Biochemist: How does the starting nanobody sit on its target, a ChbG/HpnK family deacetylase from Bacillota?

Target: MVETKLIIRADDLGYSDAVNIGIERSVHKGIINNVGVMVNMPTTLDGLSMIRDTKVCLGLHVVISSGRPLLNPKFIPSIVDDDGAFLSSADYRKAPNDFVNLDEVILEIEAQYQKFIELVGRKPDYFEGHAVVSDNFFKGLLVVAKCHQLNLLQVTLNSGRPSLLFKGHSLHVFMEGMNKDYNPYQTVLLNR

Starting nanobody: EVQLVESGGGLVQAGGSLRLSCAASGRTSDILAMGWFRQAPGKERTFVARIILSGGSTYYADSVKGRFTISRDNAKNTVYLQMNSLKPEDTAIYYCAAPARGVTPGSGEYWGQGTQVTVSS

The predicted pose of the binder on its target:
């Protein structure tokens, strides 16, 4: 008999005080069992402290499209603007070609991995990336996750249907709690 | 721990050349890239050049393109900055910097102490 397990996730811990409070409440009420942590944001440590006494899985939510990089921007020019902040999701999407330099994005992903360990005190339970249109970002996530023997949980859209790559298999993703302005939940059915 | 030590600075006439070295020691397997920054008198520190150690990819500030070349010797854990056609505006303290795997709390990069380059007109 195949048993289906439910992963109920909130992304973006560290995004803001409001997001942190919402995640804290959802974790303590047992609604969610996985939290993606953004490590480049000012409120991340506060958010982590709010859920420190819980047994949720914590993933690294790698971001290259919001806030500032952890590395000096001059080491990673392909993913930052002239002010040294990350390029926007729109910048990646509208480009005719993937301008992301693979070596540069690997440097920043590794820095975010190390920052997670600094803030949390242990390796993330899984790896994921904030949705960005770039093959080289995805390759960079795979390289760093593999280097550290971690699973990559990456949600993509194929023909408008969300899917997750897990151990080389494409899985359907069910999105719950939809608010088109903000959605802290993702539900993933892990069959088999 | 990682330590970065610069050398090769000095006084040179305009149009001359110098070669800077940055030797890394300690946990050098944690070093992912190395670069050079400089600080002119009374000004903020600015980027010069960097090299990614695994692939050898280089990136230069516009003000030094074509005149400066960054290179590496991974066996010696050393990065070089070859500075040609030097101008008085290149006068600065040159700092080596490195982002590294396994950086301790509060730091994303290691910095050297700097080496003085003076270009006389």
């Amino acid at each position: 008999m195949v048993e289906t397990k439910l992963i109920i996730r909130a992304d973006d811990l560290g995004y803001s005080d409001a997001v942190n409070i919402g995640i804290e409440r959802s974790v303590h009420k047992g609604i969610i069992n996985n939290v993606g942590v953004m490590v480049n944001m000012p409120t991340t440590l506060d958010g982590l402290s709010m859920i420190r006494d819980t047994k949720v899985c914590l993933g690294l939510h790698v971001v290259i499209s919001s806030g500032r990089p952890l590395l000096n921007p001059k080491f990673i020019p392909s993913i930052v603007d002239d002010d040294g902040a990350f390029l926007s999701s729109a910048d990646y999407r509208k480009a005719p070609n993937d301008f992301v330099n693979l070596d540069e994005v690997i440097l920043e992903i590794e820095a975010q991995y190390q920052k997670f360990i600094e803030l949390v005190g242990r390796k993330p339970d899984y790896f994921e990336g904030h949705a960005v249109v770039s093959d080289n970002f995805f390759k960079g996530l795979l390289v760093v996750a593999k280097c550290h023997q971690l699973n990559l949980l990456q949600v993509t859209l194929n023909s408008g249907r969300p899917s997750l790559l897990f151990k080389g298999h494409s899985l359907h993703v069910f999105m719950e709690g939809m608010n088109k302005d903000y959605n802290p939940y993702q539900t993933v059915l892990l069959n088999r | 721990e990682v330590q970065l030590v610069e050398s090769g600075g000095g006084l040179v006439q305009a149009g001359g050349s110098l070669r800077l070295s940055c030797a890394a020691s300690g946990r050098t397997s944690d070093i992912l890239a190395m670069g050079w920054f400089r600080q002119a008198p009374g000004k903020e520190r600015t980027f010069v050049a960097r090299i990614i150690l695994s692939g050898g990819s280089t990136y230069y500030a516009d003000s030094v393109k074509g005149r400066f070349t960054i290179s590496r010797d991974n066996a010696k854990n050393t990065v070089y900055l070859q500075m040609n056609s030097l101008k008085p505006e290149d006068t600065a303290i040159y700092y080596c910097a490195a982002p590294a795997r396994g950086v301790t709390p509060g730091s994303g990069e290691y910095w050297g102490q700097g080496t003085q380059v003076t270009v006389s007109s």

Structural biologist: Its three CDR loops and framework all take part. Binder Ala33, Phe37, Arg50 and Pro99 surround target Phe75, CDR2 meets target Asp103, Glu104 and Leu107, and CDR3 reaches along that helix to Glu118. Numbering is sequential along each chain, not by antibody convention. These structures and outcomes are all computed; nothing was made or measured.

Biochemist: The first candidate has isoleucine in place of Gly55, which grazes target Asp103, and serine in place of Arg101, which lies against target Glu110 and Gln114. What happens?

Structural biologist: Predicted binding is weaker than for the parent, meaning the best design so far. Ile55 reaches target Cys147, Ser101 has no steady partner, and the binder shifts, losing Arg50's hydrogen bond to the target Phe75 backbone. Either substitution could be responsible.

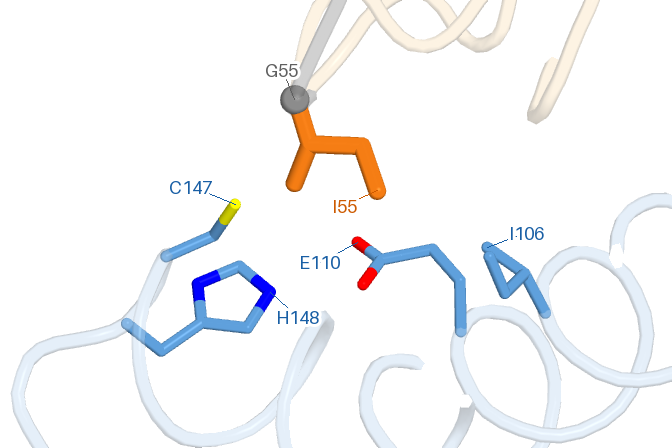
Isoleucine (orange) in place of Gly55 (gray, overlaid on the new pose), with target Ile106, Glu110, Cys147 and His148 in blue. Dashes in these pictures mark polar contacts in a single prediction; the text counts only contacts that most of the models share.

Biochemist: What about alanine in place of Ser57, which brushes target Asn101 and Asp103?

Structural biologist: Computed binding goes down sharply, and no reliable pose emerges. The hydroxyl may suit those polar neighbors, though such light contacts hardly explain the loss.

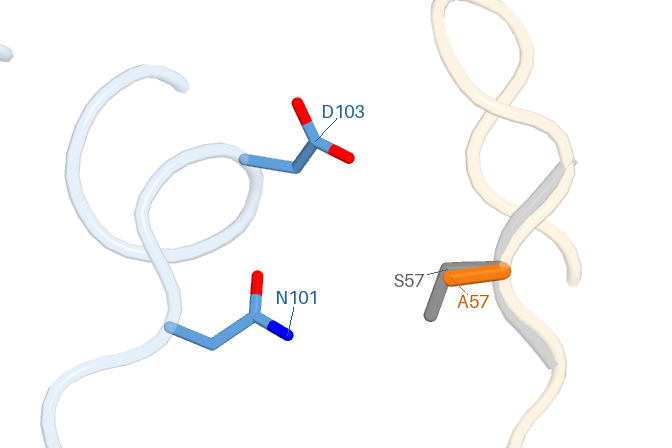
Alanine in place of Ser57, overlaid on the parent's pose near target Asn101 and Asp103.

Biochemist: Take serine in place of Gly35, phenylalanine in place of Tyr59 and leucine in place of Gly106. The originals respectively skim target Phe75, rest on target Pro77 and hydrogen-bond through the backbone to target Glu118.

Structural biologist: That is a far poorer predicted binder, with no dependable placement. Enlarging either glycine could crowd its surroundings, and the tyrosine hydroxyl might matter too.

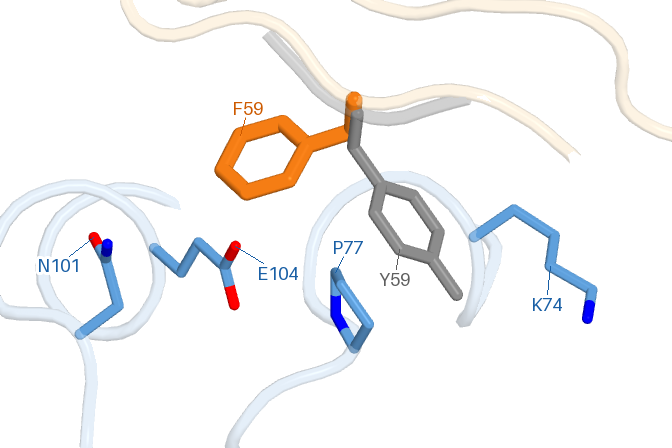
Phenylalanine in place of Tyr59, overlaid on the parent's pose near target Lys74 and Pro77.

Biochemist: And tyrosine in place of Leu32, glycine in place of Arg50 and arginine in place of Glu109? Leu32 touches target Leu107 and Glu110, Arg50 holds target Phe75 and Glu104, and Glu109 hydrogen-bonds to target Asn72's backbone.

Structural biologist: Predicted affinity decreases greatly, leaving the pose uncertain. Glycine cannot reproduce Arg50's salt bridge to target Glu104, a plausible cost, but the substitutions cannot be separated.

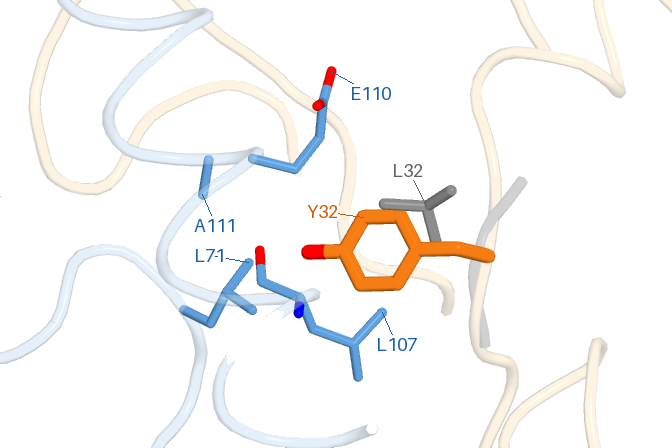
Tyrosine in place of Leu32, overlaid on the parent's pose near target Leu107 and Glu110.

Biochemist: What does valine do in place of Ser107, which has no lasting target contact?

Structural biologist: Predicted binding is stronger, and this becomes the parent. Valine has no steady partner either, so contacts don't explain the gain.

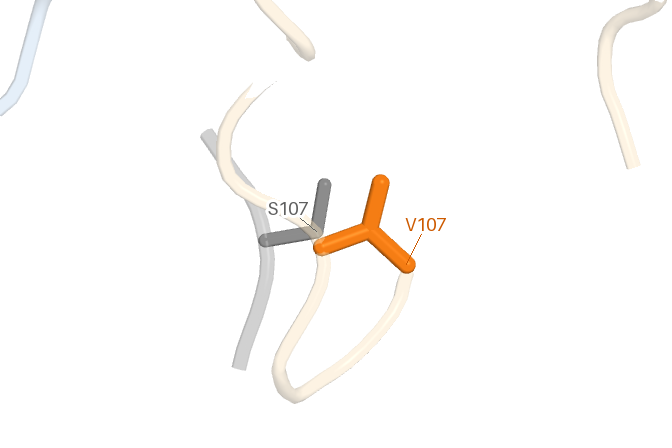
Valine in place of Ser107, with no target residue close enough to draw.

Biochemist: Suppose serine in place of Gly35, at the edge of target Phe75, comes alone.

Structural biologist: It is predicted to be strongly deleterious, with no convincing pose. Perhaps even a small side chain is too much there, which could also account for the earlier combination containing it.

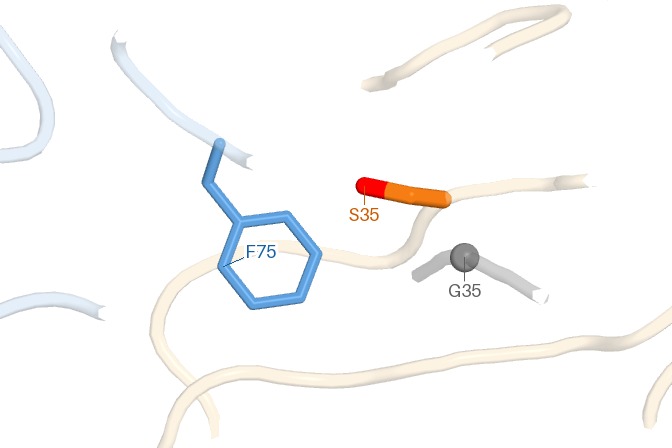
Serine in place of Gly35, beside target Phe75.

Biochemist: How about serine in place of Gly55, now without steady contact, and histidine in place of Pro99, which leans on target Phe75?

Structural biologist: Computed binding goes far down. Ser55 hydrogen-bonds to target Asp103 and His99 meets target Leu71 and Phe75, but the pose moves. Binder Ile52 leaves target Glu104, and binder Glu109 loses its hydrogen bond to target Asn72. Those losses may outweigh the additions.

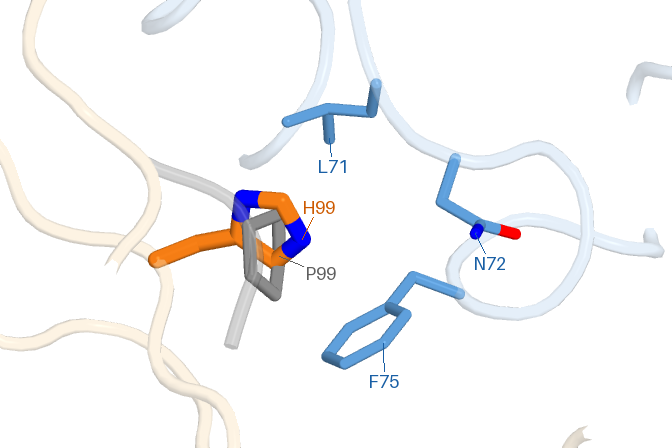
Histidine in place of Pro99, with target Leu71, Asn72 and Phe75.

Biochemist: And those same two substitutions plus serine in place of Val103, which lightly touches target Gln114?

Structural biologist: Predicted binding is again much weaker than the parent's. Ser103 brings no rescue, and there is no trustworthy pose to interpret.

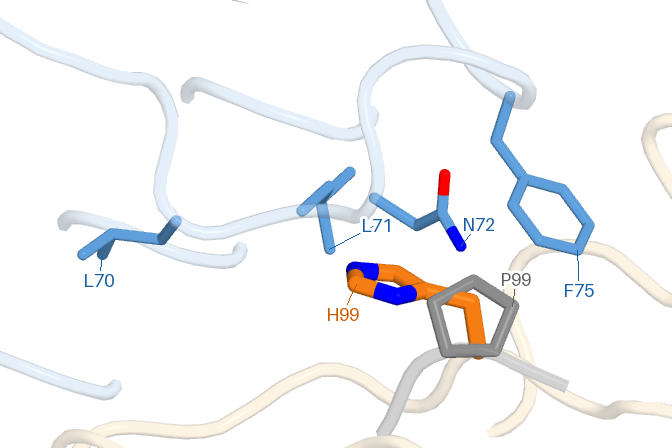
Histidine in place of Pro99, overlaid on the parent's pose near target Leu71, Asn72 and Phe75.

Biochemist: What of leucine in place of Ile52, which nestles against target Asp103, Glu104 and Leu107?

Structural biologist: Predicted affinity decreases steeply. Leucine only skims target Phe75, Asn101 and Glu104, and binder Arg50 loses its hydrogen bond to target Phe75. The side chains are isomers, so shape probably matters: isoleucine branches nearer the backbone and seems to fit this helix better.

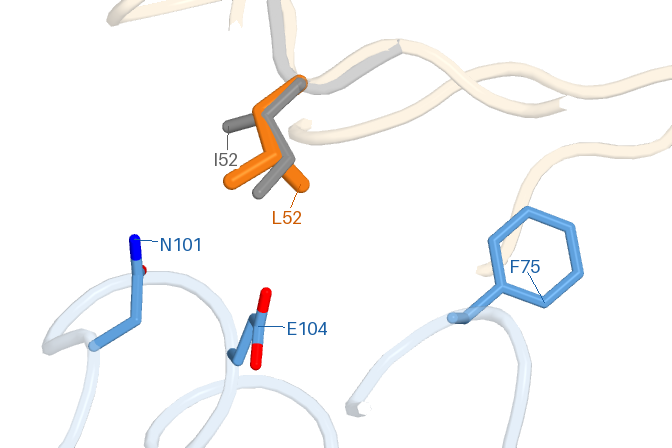
Leucine in place of Ile52, with the parent overlaid on the new pose near target Phe75, Asn101 and Glu104.

Biochemist: Consider serine in place of Glu109, which touches and hydrogen-bonds to target Asn72.

Structural biologist: That gives a poorer predicted binder. Serine merely brushes target Phe75 and is probably too short to reach the asparagine.

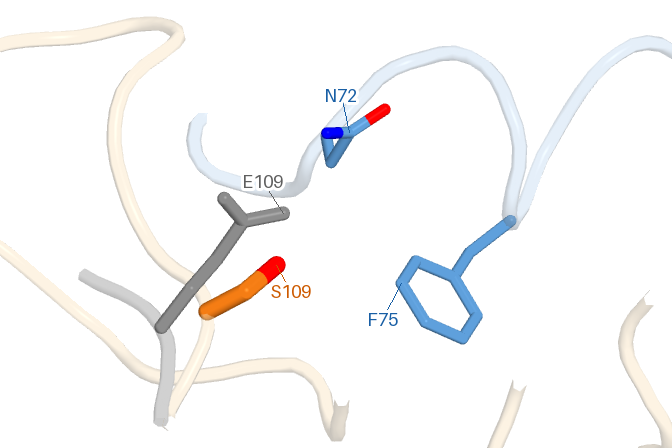
Serine in place of Glu109, with target Asn72 and Phe75.

Biochemist: What if leucine in place of Ile52 comes with valine in place of Thr104 and serine in place of Pro105? Ile52 sits on the target helix as before, Thr104 has no steady partner, and Pro105 rests on target Glu118.

Structural biologist: Computed binding goes down. Leu52 keeps only target Asp103, Val104 finds no partner, and Ser105 scarcely reaches target Glu118. Looser packing along the helix is a likely cause.

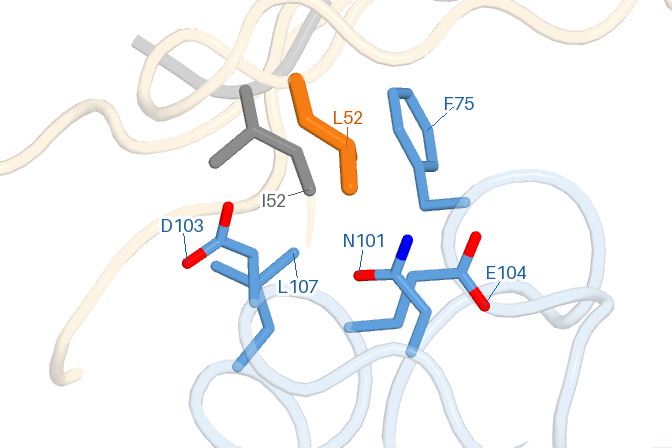
Leucine in place of Ile52, with target Asp103, Glu104 and Leu107.

Biochemist: And isoleucine in place of Pro99, on target Phe75, with lysine in place of Gly108, which has no regular contact?

Structural biologist: Predicted affinity increases greatly, and both join Val107 in the parent. Ile99 covers target Leu71 and Phe75, while Lys108 has no steady partner. Binder Ser57, Pro105 and Val107 gain target Asp103, Ile117 and Leu71 respectively, though Arg101 leaves target Glu110. Better hydrophobic packing is plausible, but either substitution might reshape the loop.

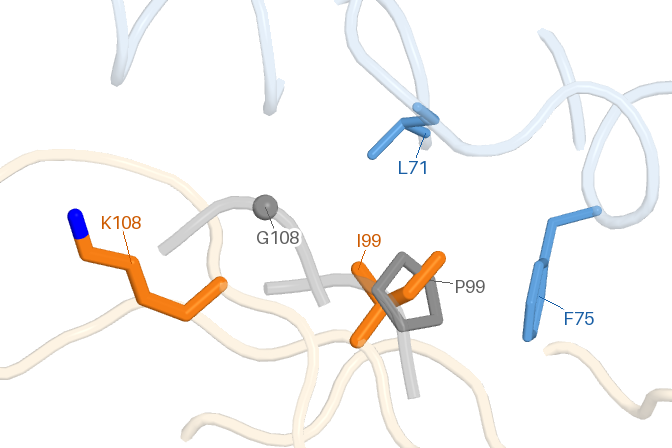
Isoleucine in place of Pro99 and lysine in place of Gly108, with target Leu71 and Phe75.

Biochemist: Take phenylalanine in place of Leu32, and aspartate in place of both Ala33 and Tyr59. Leu32 and Ala33 share target Leu107, Ala33 also meets target Phe75, and Tyr59 covers target Pro77.

Structural biologist: Predicted binding is far weaker, without a settled pose. Burying charge against hydrophobic residues could be costly, as could the larger ring.

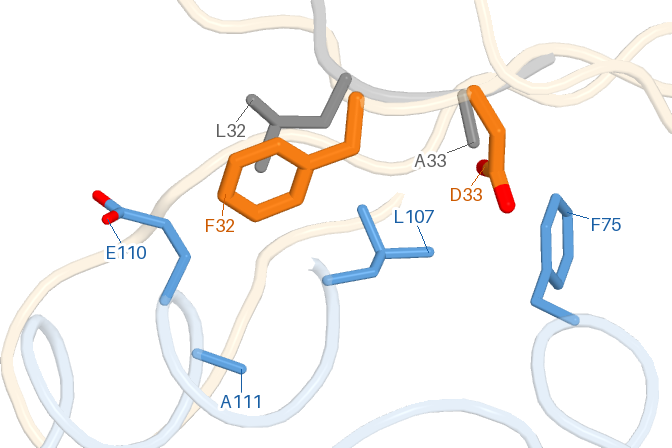
Aspartate in place of Ala33 and phenylalanine in place of Leu32, overlaid on the parent's pose near target Phe75 and Leu107.

Biochemist: What about serine in place of both Pro105, on target Ile117 and Glu118, and Val107, now on target Leu71, Ala111 and Gln114?

Structural biologist: The pair is predicted to be deleterious. Ser105 makes only glancing contacts and Ser107 retains just target Ala111. Binder Gly106 regains its backbone hydrogen bond to target Glu118, apparently too little to repay the lost nonpolar packing.

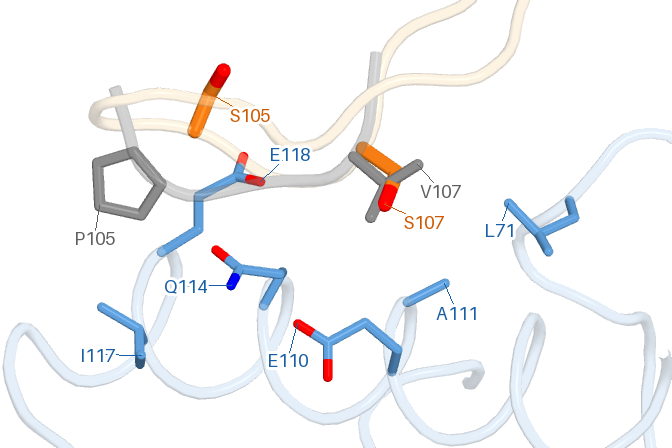
Serine in place of Pro105 and Val107, with target Leu71, Ala111, Gln114, Ile117 and Glu118.

Biochemist: And tyrosine in place of Glu109, which in this parent only grazes target Asn72?

Structural biologist: It is predicted to be about neutral, so the parent stays. Tyrosine hydrogen-bonds to that asparagine's backbone while binder Val107 loses target Leu71, perhaps an even trade.

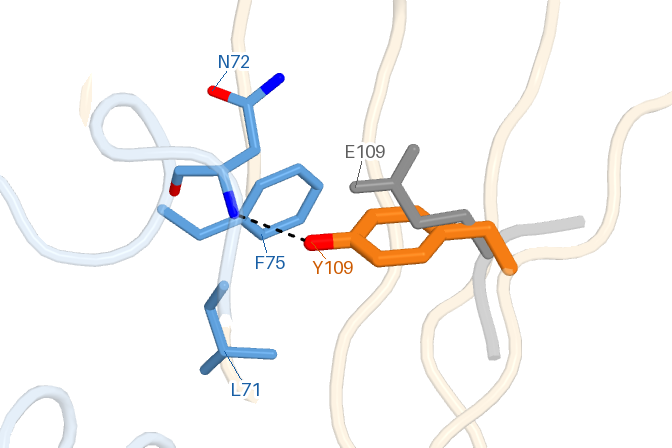
Tyrosine in place of Glu109, with target Leu71, Asn72 and Phe75.

Biochemist: Consider tyrosine in place of Arg50, which bonds to target Phe75 and Glu104, and threonine in place of Ile52, against target Asp103, Glu104 and Leu107.

Structural biologist: Computed binding goes down heavily, and the binder cannot be placed reliably. Tyrosine lacks the charge for a salt bridge and threonine offers less nonpolar surface; either may contribute.

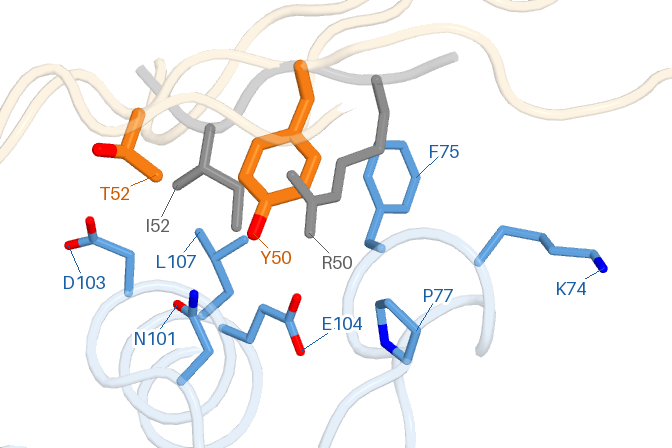
Tyrosine in place of Arg50 and threonine in place of Ile52, overlaid on the parent's pose near target Phe75, Asp103, Glu104 and Leu107.

Biochemist: How about histidine in place of Ile99, glycine in place of Pro105 and leucine in place of Glu109? Ile99 covers target Leu71 and Phe75, Pro105 meets target Ile117 and Glu118, and Glu109 brushes target Asn72.

Structural biologist: This is a better predicted binder, and all three are kept. His99 preserves isoleucine's contacts and hydrogen-bonds to target Asn72's backbone. Gly105 and Leu109 touch the target only lightly, but binder Gly106 gains a backbone-to-backbone hydrogen bond with target Gln114. The new bonds may explain the gain, though no substitution is isolated. His99 also appeared in much weaker predicted binders, so its surroundings probably matter.

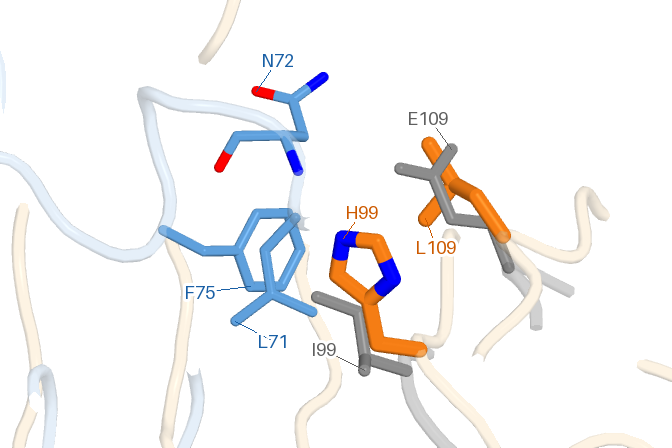
Histidine in place of Ile99 and leucine in place of Glu109, with target Leu71, Asn72 and Phe75.

Biochemist: Which candidate is best overall?

Structural biologist: That one, carrying His99, Gly105, Val107, Lys108 and Leu109, all in CDR3. Its predicted binding is far stronger than the starting design's, and its interface is modelled with confidence.

Final nanobody: EVQLVESGGGLVQAGGSLRLSCAASGRTSDILAMGWFRQAPGKERTFVARIILSGGSTYYADSVKGRFTISRDNAKNTVYLQMNSLKPEDTAIYYCAAHARGVTGGVKLYWGQGTQVTVSS

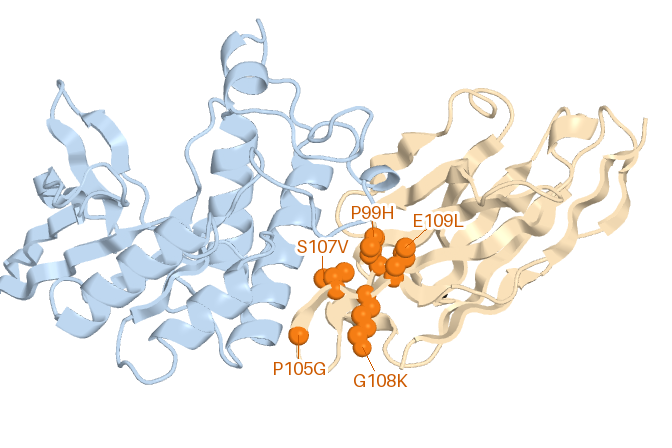
The final complex, with the target pale blue, the binder pale orange and side chains that differ from the start as orange spheres.

Biochemist: So what does this target want from a binder?

Structural biologist: The predictions favor nonpolar cover for target Leu71, Phe75 and Leu107, supplied by binder Leu32, Ala33, Phe37 and Val107, with aromatic Phe47 and Tyr59 against target Lys74 and Pro77. They favor positively charged Arg50 linking target Glu104 and the Phe75 backbone, and beta-branched Ile52 on the helix. Binder position 99 does best spanning target Leu71 and Phe75, with isoleucine or, in a suitable loop, histidine that also bonds to target Asn72. In the final model, binder Arg101 forms a salt bridge with target Glu110, and binder Gly106 bonds to target Gln114.

They disfavor even modest changes in the binder: serine at 35, leucine at 52, alanine at 57 and, where glutamate holds target Asn72, serine at 109. Replacing Arg50 or putting aspartate against the hydrophobic patch also looks unfavorable, though that evidence comes only from combined substitutions.